Researcher: The target is the bacterial small ribosomal subunit protein bS20: MPNTKSAERRMRNSARKQKNNRSTTTRLHTLEKNYLQLVTAGKKDEATKAYQAVTSALDKAAKTGTVHRSTASRKKSRLALRLNKVK

The starting binder is a nanobody: EVQVVESGGGLVQPGGSLRLSCAASGFTFGSGYIEYAWYRQAPGNQHERVAIIDFLDDTKYRDSVKGRFTISRDNAKNTGYLQMNSLKSEDTAVYYCATTYWFEYGPNGDITYWGQGTQVTVSS

Modelled complex:
């Protein structure tokens, strides 16, 4: 049976996980928007660097369970397809 | 909040034409992260996609509507259109505008926003 200390630990851990998931999602949105701006501007070299940052962040989020693995794979594929259309 | 509202449905005879509209609010159609599609559902059937502009700006059509339907959008008016020509009784359905916002994370991936639909009836 959990005691008061166990209940407090579970409550702290849940709040920390929620904060970490929001921070990870916010960073993903920032990286994705930066990538898209570079692609739209036709800056392929810079977009390739941004692509690597987004895909790395997606892989980490999938590893920690913040993003489902299938969602990460689909987004990486979409990012690659968009990058390939930049001249 | 993201919303889409369909309009332009109605009753038309076979061979006629209708133009459906999809008015968007809370997002911009011209952003590079939106997929925009028209779906239809006849009574007793599942939704079927009839046309899409994907996130790469490529258009695709269901075979049964190719050459008769044209999907488009006017980014200045933040409105999408489906021009339907040479209508057939088989085109009778409720038509839905759907947008997928690929930067958003839902429980199982992207979030798709649906309108409430507009009825198209092709009848003599």
């Amino acid at each position: 049976m959990p005691n008061t200390k166990s209940a407090e630990r579970r409550m702290r851990n849940s709040a920390r996980k929620q904060k970490n998931n929001r921070s990870t999602t916010t960073r993903l949105h920032t990286l994705e928007k930066n990538y898209l701006q570079l692609v739209t501007a036709g800056k392929k070299d810079e977009a390739t660097k941004a692509y690597q940052a987004v895909t790395s962040a997606l892989d980490k989020a999938a590893k920690t369970g913040t993003v489902h693995r299938s969602t990460a794979s689909r987004k990486k594929s979409r990012l690659a397809l968009r990058l390939n259309k930049v001249k | 909040e993201v919303q889409v509202v369909e309009s332009g449905g109605g009753l038309v005879q076979p061979g006629g034409s209708l133009r459906l509209s999809c008015a968007a609010s809370g997002f911009t159609f011209g952003s590079g992260y939106i997929e925009y599609a028209w779906y239809r559902q006849a009574p007793g059937n599942q939704h079927e996609r009839v046309a899409i502009i994907d996130f790469l700006d490529d258009t695709k059509y269901r075979d049964s509507v190719k050459g008769r339907f044209t999907i488009s959008r006017d980014n200045a008016k933040n409105t999408g259109y489906l021009q339907m020509n040479s209508l057939k009784s088989e085109d009778t359905a409720v038509y839905y505008c759907a947008t997928t916002y690929w930067f958003e994370y839902g429980p199982n991936g992207d979030i798709t926003y649906w309108g409430q639909g507009t009825q198209v009836t092709v009848s003599s």

Where do they meet?

Modeller: On a largely helical surface, where the target's basic Arg74, Lys75, Arg78 and Arg82 lie alongside hydrophobic residues such as Leu28, Leu36 and Val67. All three of the nanobody's binding loops, CDR1 to CDR3, reach it. Numbering is sequential along each chain, not by an antibody scheme. The structures and outcomes are all computed predictions, untested by experiment.

Researcher: With the starting design as the template, our running best, what does p.Asp110Tyr in CDR3 do?

Modeller: Predicted binding is weaker. The binder's Asp110 forms salt bridges with the target's Arg74, Lys75 and Arg78, whereas the tyrosine variant cannot be placed reliably. A bulky, neutral ring probably suits this positive cluster less well than a small carboxylate.

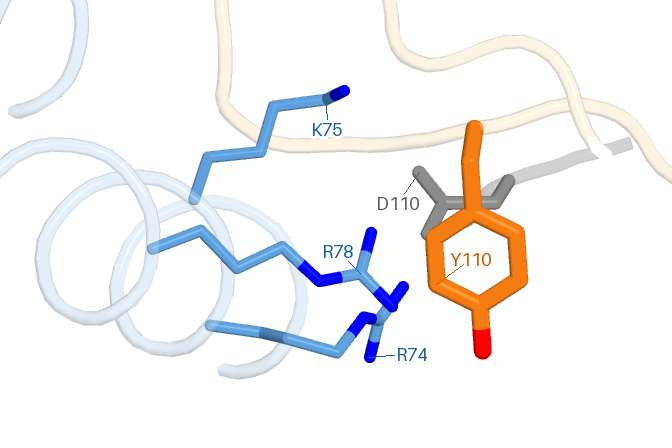
The mutation p.Asp110Tyr overlaid on the template's pose, with the old side chain gray, the new one orange, and target Arg74, Lys75 and Arg78 blue. Here and below, any dashes link polar atoms that lie close in one sampled model; the text counts only contacts that most of the models share.

Researcher: And p.Glu35Gln in CDR1?

Modeller: It scores below the template. The binder's Glu35 only grazes target Arg78, yet swapping its acid for an amide leaves the binding mode uncertain. So faint a contact does not explain the result.

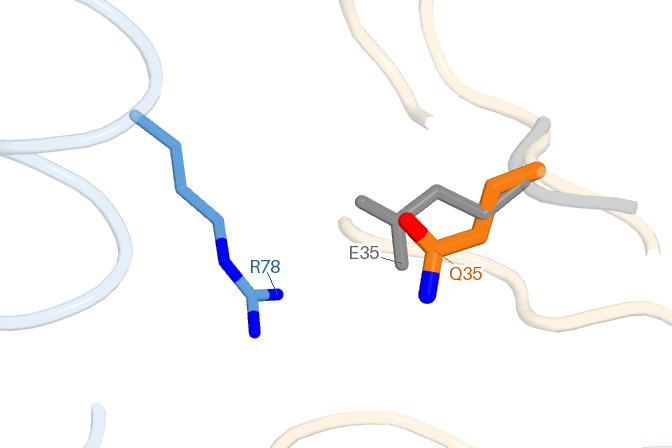
The mutation p.Glu35Gln beside target Arg78.

Researcher: What about p.Phe55Leu in CDR2 with p.Phe103Met and p.Pro107Glu in CDR3?

Modeller: That variant ranks lower. In the template, Phe55 rests against target Arg78 and Leu81, Phe103 lies against target Glu32 and Lys33, and Pro107 brushes target His68. No dependable arrangement emerges for the variant. Losing two flat aromatic surfaces may cost packing, but the three effects cannot be separated.

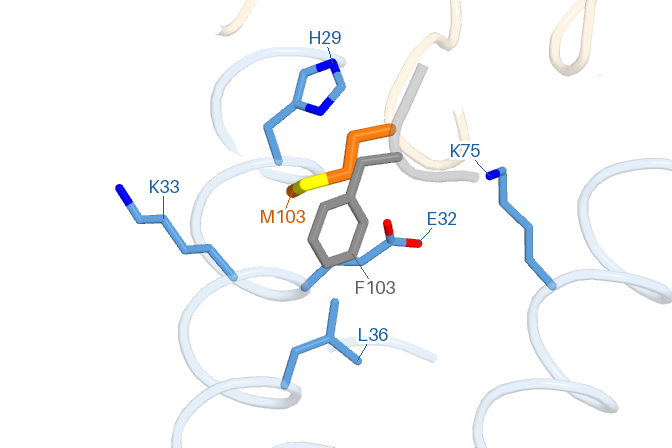
The mutation p.Phe103Met with target His29, Glu32, Lys33, Leu36 and Lys75.

Researcher: How do p.Leu56Ile in CDR2 and p.Tyr105Phe in CDR3 fare together?

Modeller: Predicted affinity is lower. The binder's Leu56 contacts target Leu81, Arg82 and Lys85. Its Tyr105 nestles among target Thr25, Leu28, Val67 and Lys75 and hydrogen-bonds to Glu32. Phenylalanine lacks the hydroxyl for that bond, and isoleucine branches closer to the backbone. Either could matter, and the new contacts are unresolved.

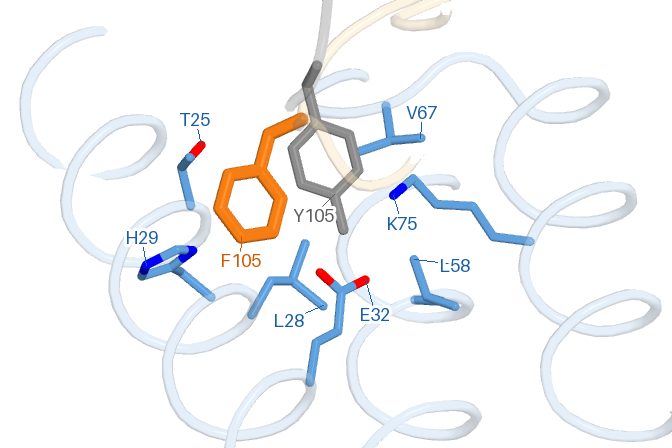
The mutation p.Tyr105Phe among target Thr25, Leu28, His29, Glu32, Leu58, Val67 and Lys75.

Researcher: And p.Phe55Leu and p.Asp58Glu in CDR2, plus p.Asn108Asp in CDR3?

Modeller: The set is predicted to diminish binding, and its placement is unclear. The template's Asp58 only skims target Lys85, as its Asn108 does target Thr71 and Arg74. Phe55 has the most packing to lose of the three, making it a suspect, though it is not changed alone.

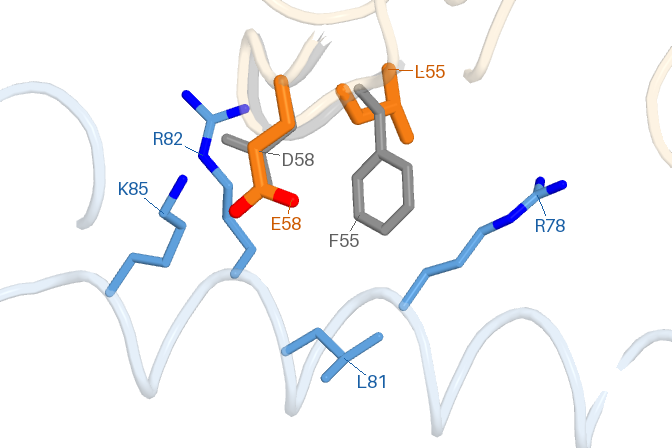
The mutations p.Phe55Leu and p.Asp58Glu overlaid on the template's pose, with target Arg78, Leu81, Arg82 and Lys85.

Researcher: What happens with p.Asp110Gln?

Modeller: It ranks below the template. Glutamine can hydrogen-bond but cannot reproduce aspartate's salt bridges to the target's basic cluster, and the variant has no well-defined pose. Together with the tyrosine result, this suggests that charge matters here, beyond simply avoiding a ring.

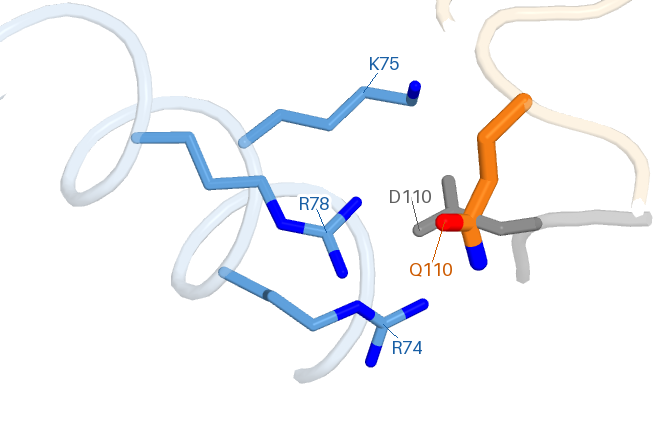
The mutation p.Asp110Gln overlaid on the template's pose, with target Arg74, Lys75 and Arg78.

Researcher: And p.Tyr105Arg with p.Asn108Thr?

Modeller: Modelled binding is weaker, with no trustworthy geometry. Arginine might in principle pair with target Glu32, but it gives up the ring that fits against target Leu28 and Val67. That seems a likelier cause than changing the binder's peripheral Asn108, though neither is isolated.

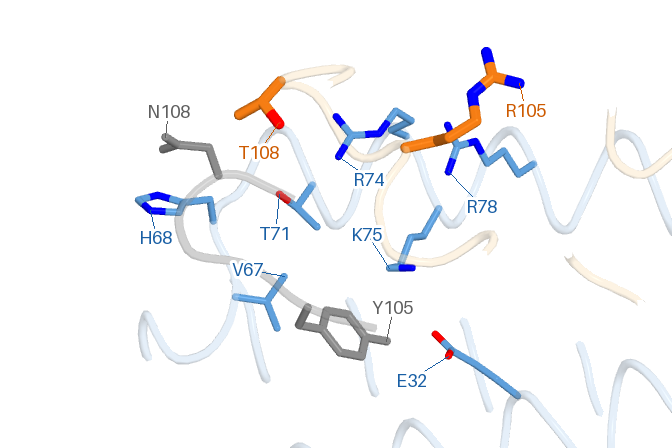
The mutations p.Tyr105Arg and p.Asn108Thr overlaid on the template's pose, with target Glu32, Val67, His68, Thr71, Arg74, Lys75 and Arg78.

Researcher: What about p.Phe29Tyr in CDR1 with p.Leu56Phe in CDR2?

Modeller: Predicted affinity is far higher, and this becomes the template. The binder's Phe29 has no lasting contact, while Tyr29 lies against target His29. Phe56 keeps leucine's contact with target Arg82 but trades Leu81 and Lys85 for Leu36.

The nanobody also shifts. Its Asp54 and Asp58 gain salt bridges to target Arg78 and Arg82 respectively, its Phe55 moves from target Arg78 to Leu36, and its Gly32 and Phe55 lose backbone hydrogen bonds to target Arg82. The new ring packing and charge pairing plausibly outweigh those losses, with credit belonging to the pair.

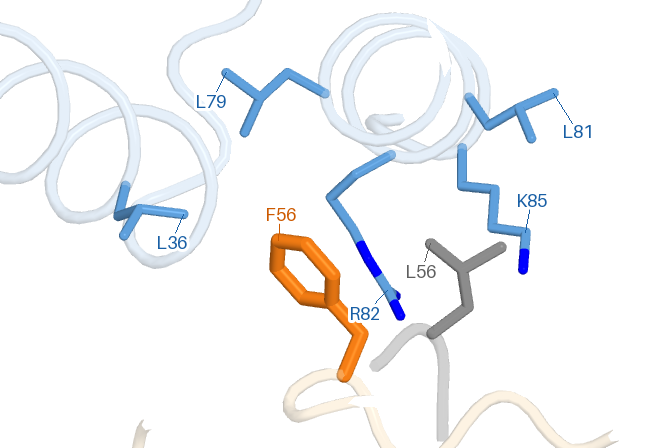
The mutation p.Leu56Phe with target Leu36, Leu79, Leu81, Arg82 and Lys85.

Researcher: On that template, what do p.Phe103His, p.Tyr105Leu and p.Asp110Leu do?

Modeller: They score far below it. The template's Phe103 lies along target His29, Glu32 and Lys33, its Tyr105 still bonds to target Glu32, and its Asp110 now hydrogen-bonds to target Thr71 while pairing with Arg74. The variant has no reliable pose, perhaps because three CDR3 anchors change at once.

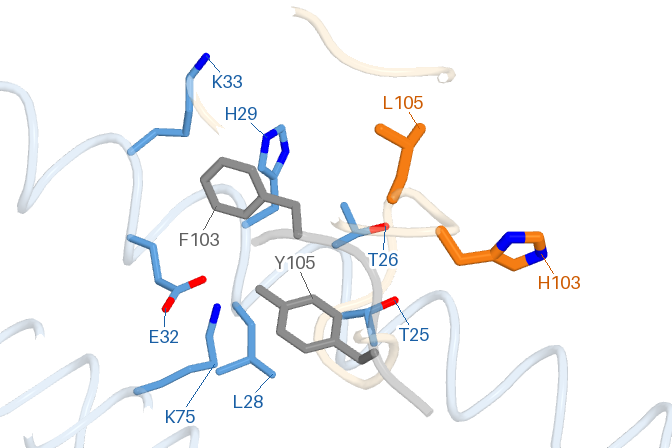
The mutations p.Tyr105Leu and p.Phe103His overlaid on the template's pose, with target Thr25, Thr26, Leu28, His29, Glu32, Lys33 and Lys75.

Researcher: And p.Asn108Tyr?

Modeller: It is predicted to boost binding and joins the template. Old and new side chains alike only brush target His68. Nearby, the binder's Gly106 gains a backbone-to-backbone hydrogen bond with that histidine and its Asp110 packs against target Arg74, while its Asp58 loses the bridge to target Arg82. The benefit may be indirect, through how the loop sits.

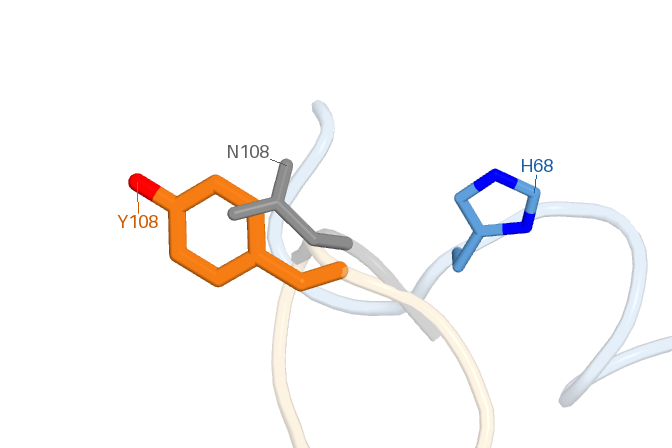
The mutation p.Asn108Tyr beside target His68.

Researcher: What about its neighbour, p.Gly109Gln?

Modeller: Predicted binding is much weaker. Glycine hardly meets the target, whereas glutamine hydrogen-bonds to the backbone of target Thr66 and His68 and leans on Val67. But the pose shifts: the binder's Gly106 loses its bond to target His68, its Tyr105 leaves target Val67, and its Phe103 leaves target Glu32. The new contacts seem to displace more valuable ones.

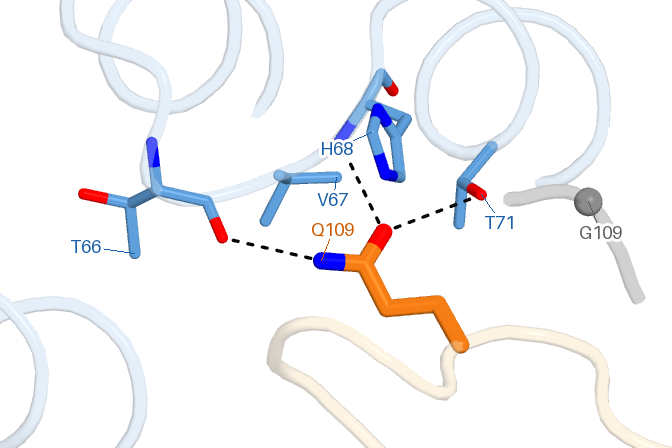
The mutation p.Gly109Gln, with the template overlaid on the variant's pose, beside target Thr66, Val67, His68 and Thr71.

Researcher: How does p.Phe55Ile with p.Asp110Tyr compare?

Modeller: It ranks far lower and cannot be positioned with confidence. The binder gives up both the ring touching target Leu36 and the carboxylate engaging target Thr71 and Arg74. Either loss could contribute.

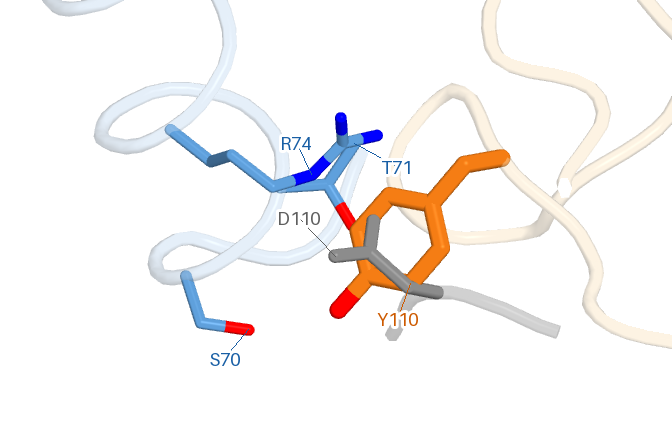
The mutation p.Asp110Tyr overlaid on the template's pose, with target Ser70, Thr71 and Arg74.

Researcher: And p.Glu104Asp in CDR3?

Modeller: It scores about level with the template, which stays as it is. Neither acid makes a sustained target contact, so shortening the side chain presumably disturbs little.

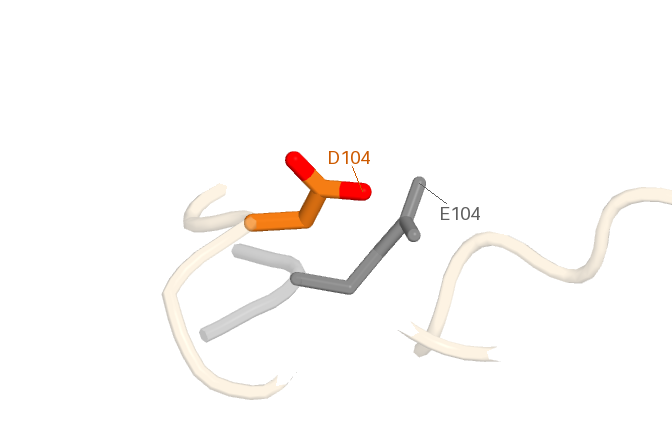
The mutation p.Glu104Asp, with no target residue near enough to draw.

Researcher: What does p.Asp110Tyr do alone on this template?

Modeller: Predicted affinity is far lower. Tyrosine cannot form the salt bridge to target Arg74, and the pose is again uncertain. This mutation suffices for a large drop, so its earlier pairing says little about p.Phe55Ile.

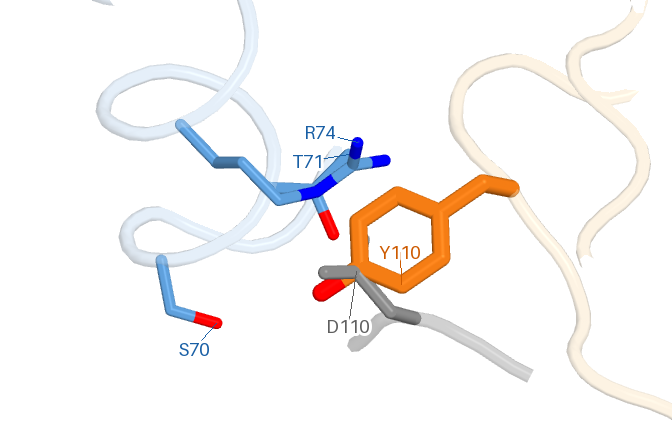
The single mutation p.Asp110Tyr overlaid on the template's pose, with target Ser70, Thr71 and Arg74.

Researcher: And p.Gly30Ser in CDR1 with p.Thr112Val in CDR3?

Modeller: Predicted binding is essentially unchanged, and neither is kept. Neither position holds a steady target contact before or after. The binder's Tyr105 gains packing against target Glu32 while its Asp110 loses packing against target Arg74, possibly an even trade.

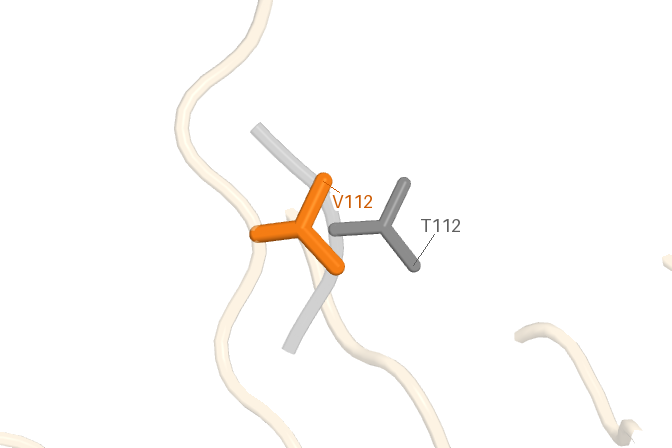
The mutation p.Thr112Val, with no target residue near enough to draw.

Researcher: What about p.Glu35Asp?

Modeller: That scores far below the template. The binder's Glu35 now has a salt bridge to target Arg78, and aspartate keeps it, but the pose shifts and the binder's Gly106 loses its bond to target His68. The shorter acid may pull the nanobody out of register. Since glutamine also ranks lower, on the starting template, both length and charge may count.

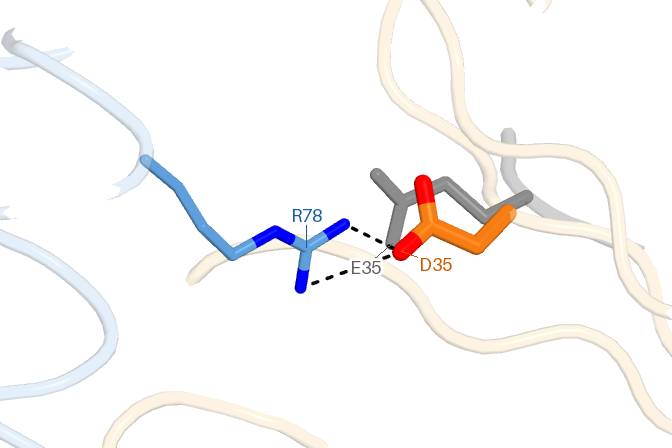
The mutation p.Glu35Asp, with the template overlaid on the variant's pose, beside target Arg78.

Researcher: And p.Asp54Tyr in CDR2 with p.Phe103Val?

Modeller: Together they are predicted to diminish binding sharply, leaving no clear binding mode. Tyrosine removes the charge paired with target Arg78, and valine is probably too small to span target His29, Glu32 and Lys33 as phenylalanine does. Their separate shares are unknown.

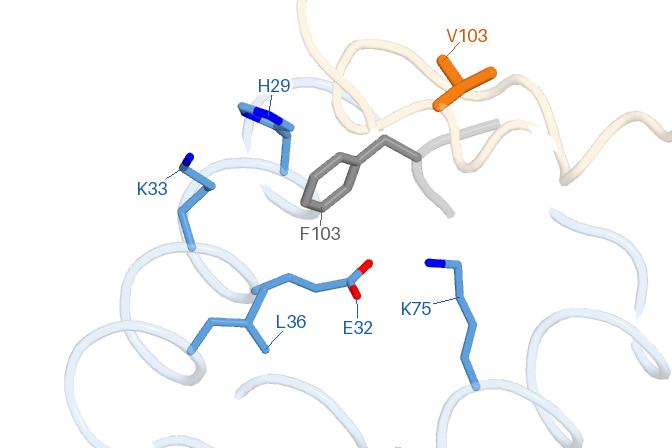
The mutation p.Phe103Val overlaid on the template's pose, with target His29, Glu32, Lys33, Leu36 and Lys75.

Researcher: How do p.Thr100Ser, p.Tyr101Asn and p.Glu104Asp in CDR3 fare?

Modeller: The variant ranks higher, and all three enter the template. None of these positions steadily contacts the target, before or after. Elsewhere, the binder's Tyr29 gains packing against target Thr25 and hydrogen bonds to Thr25 and the Thr26 backbone. The binder's Glu35 and Asp58 lose salt bridges to target Arg78 and Lys85, and its Phe55 leaves target Leu36. An indirect adjustment of the loops is plausible, but no single mutation can be credited, and p.Glu104Asp alone is about neutral.

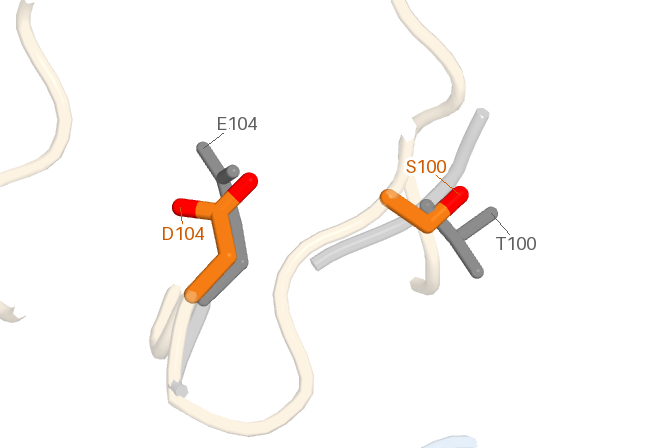
The mutations p.Thr100Ser and p.Glu104Asp, with no target residue near enough to draw.

Researcher: Which design is best overall?

Modeller: The one carrying p.Phe29Tyr, p.Leu56Phe, p.Thr100Ser, p.Tyr101Asn, p.Glu104Asp and p.Asn108Tyr. It ranks far above the start, with a confidently predicted interface. Its sequence is: EVQVVESGGGLVQPGGSLRLSCAASGFTYGSGYIEYAWYRQAPGNQHERVAIIDFFDDTKYRDSVKGRFTISRDNAKNTGYLQMNSLKSEDTAVYYCATSNWFDYGPYGDITYWGQGTQVTVSS

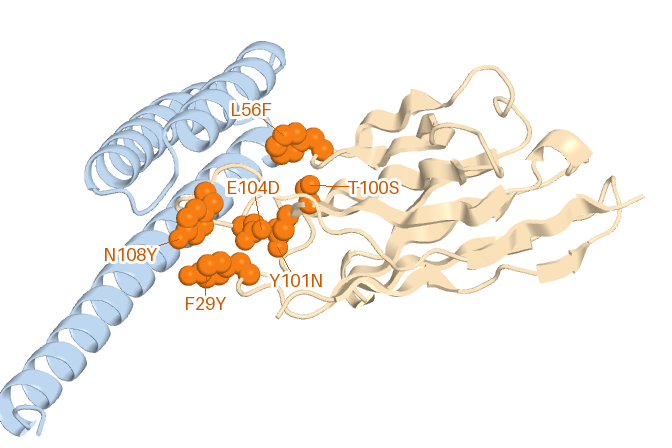
The final complex, with the target pale blue, the binder pale orange and side chains that differ from the start as orange spheres.

Researcher: So what does this target want from a binder?

Modeller: The predictions favor aromatic rings against its helices. The binder's Tyr29 meets target Thr25, Thr26 and His29, while its Tyr33, Phe56 and Phe103 gather around target Leu36. Its Trp102, never varied, lies against target Lys75, Arg78 and Leu79, and its Tyr105 combines hydrophobic packing with a hydrogen bond to target Glu32.

They also favor acids facing the target's arginines: binder Asp54 opposite Arg78 and, best supported, binder Asp110 opposite Arg74. Glutamate is preferred to glutamine or aspartate at binder position 35, although its salt bridge is absent from the final design. The predictions argue against neutralizing the binder's Asp110, stripping rings from its contact positions, or replacing its Gly109 with a side chain that disrupts the backbone bond between binder Gly106 and target His68.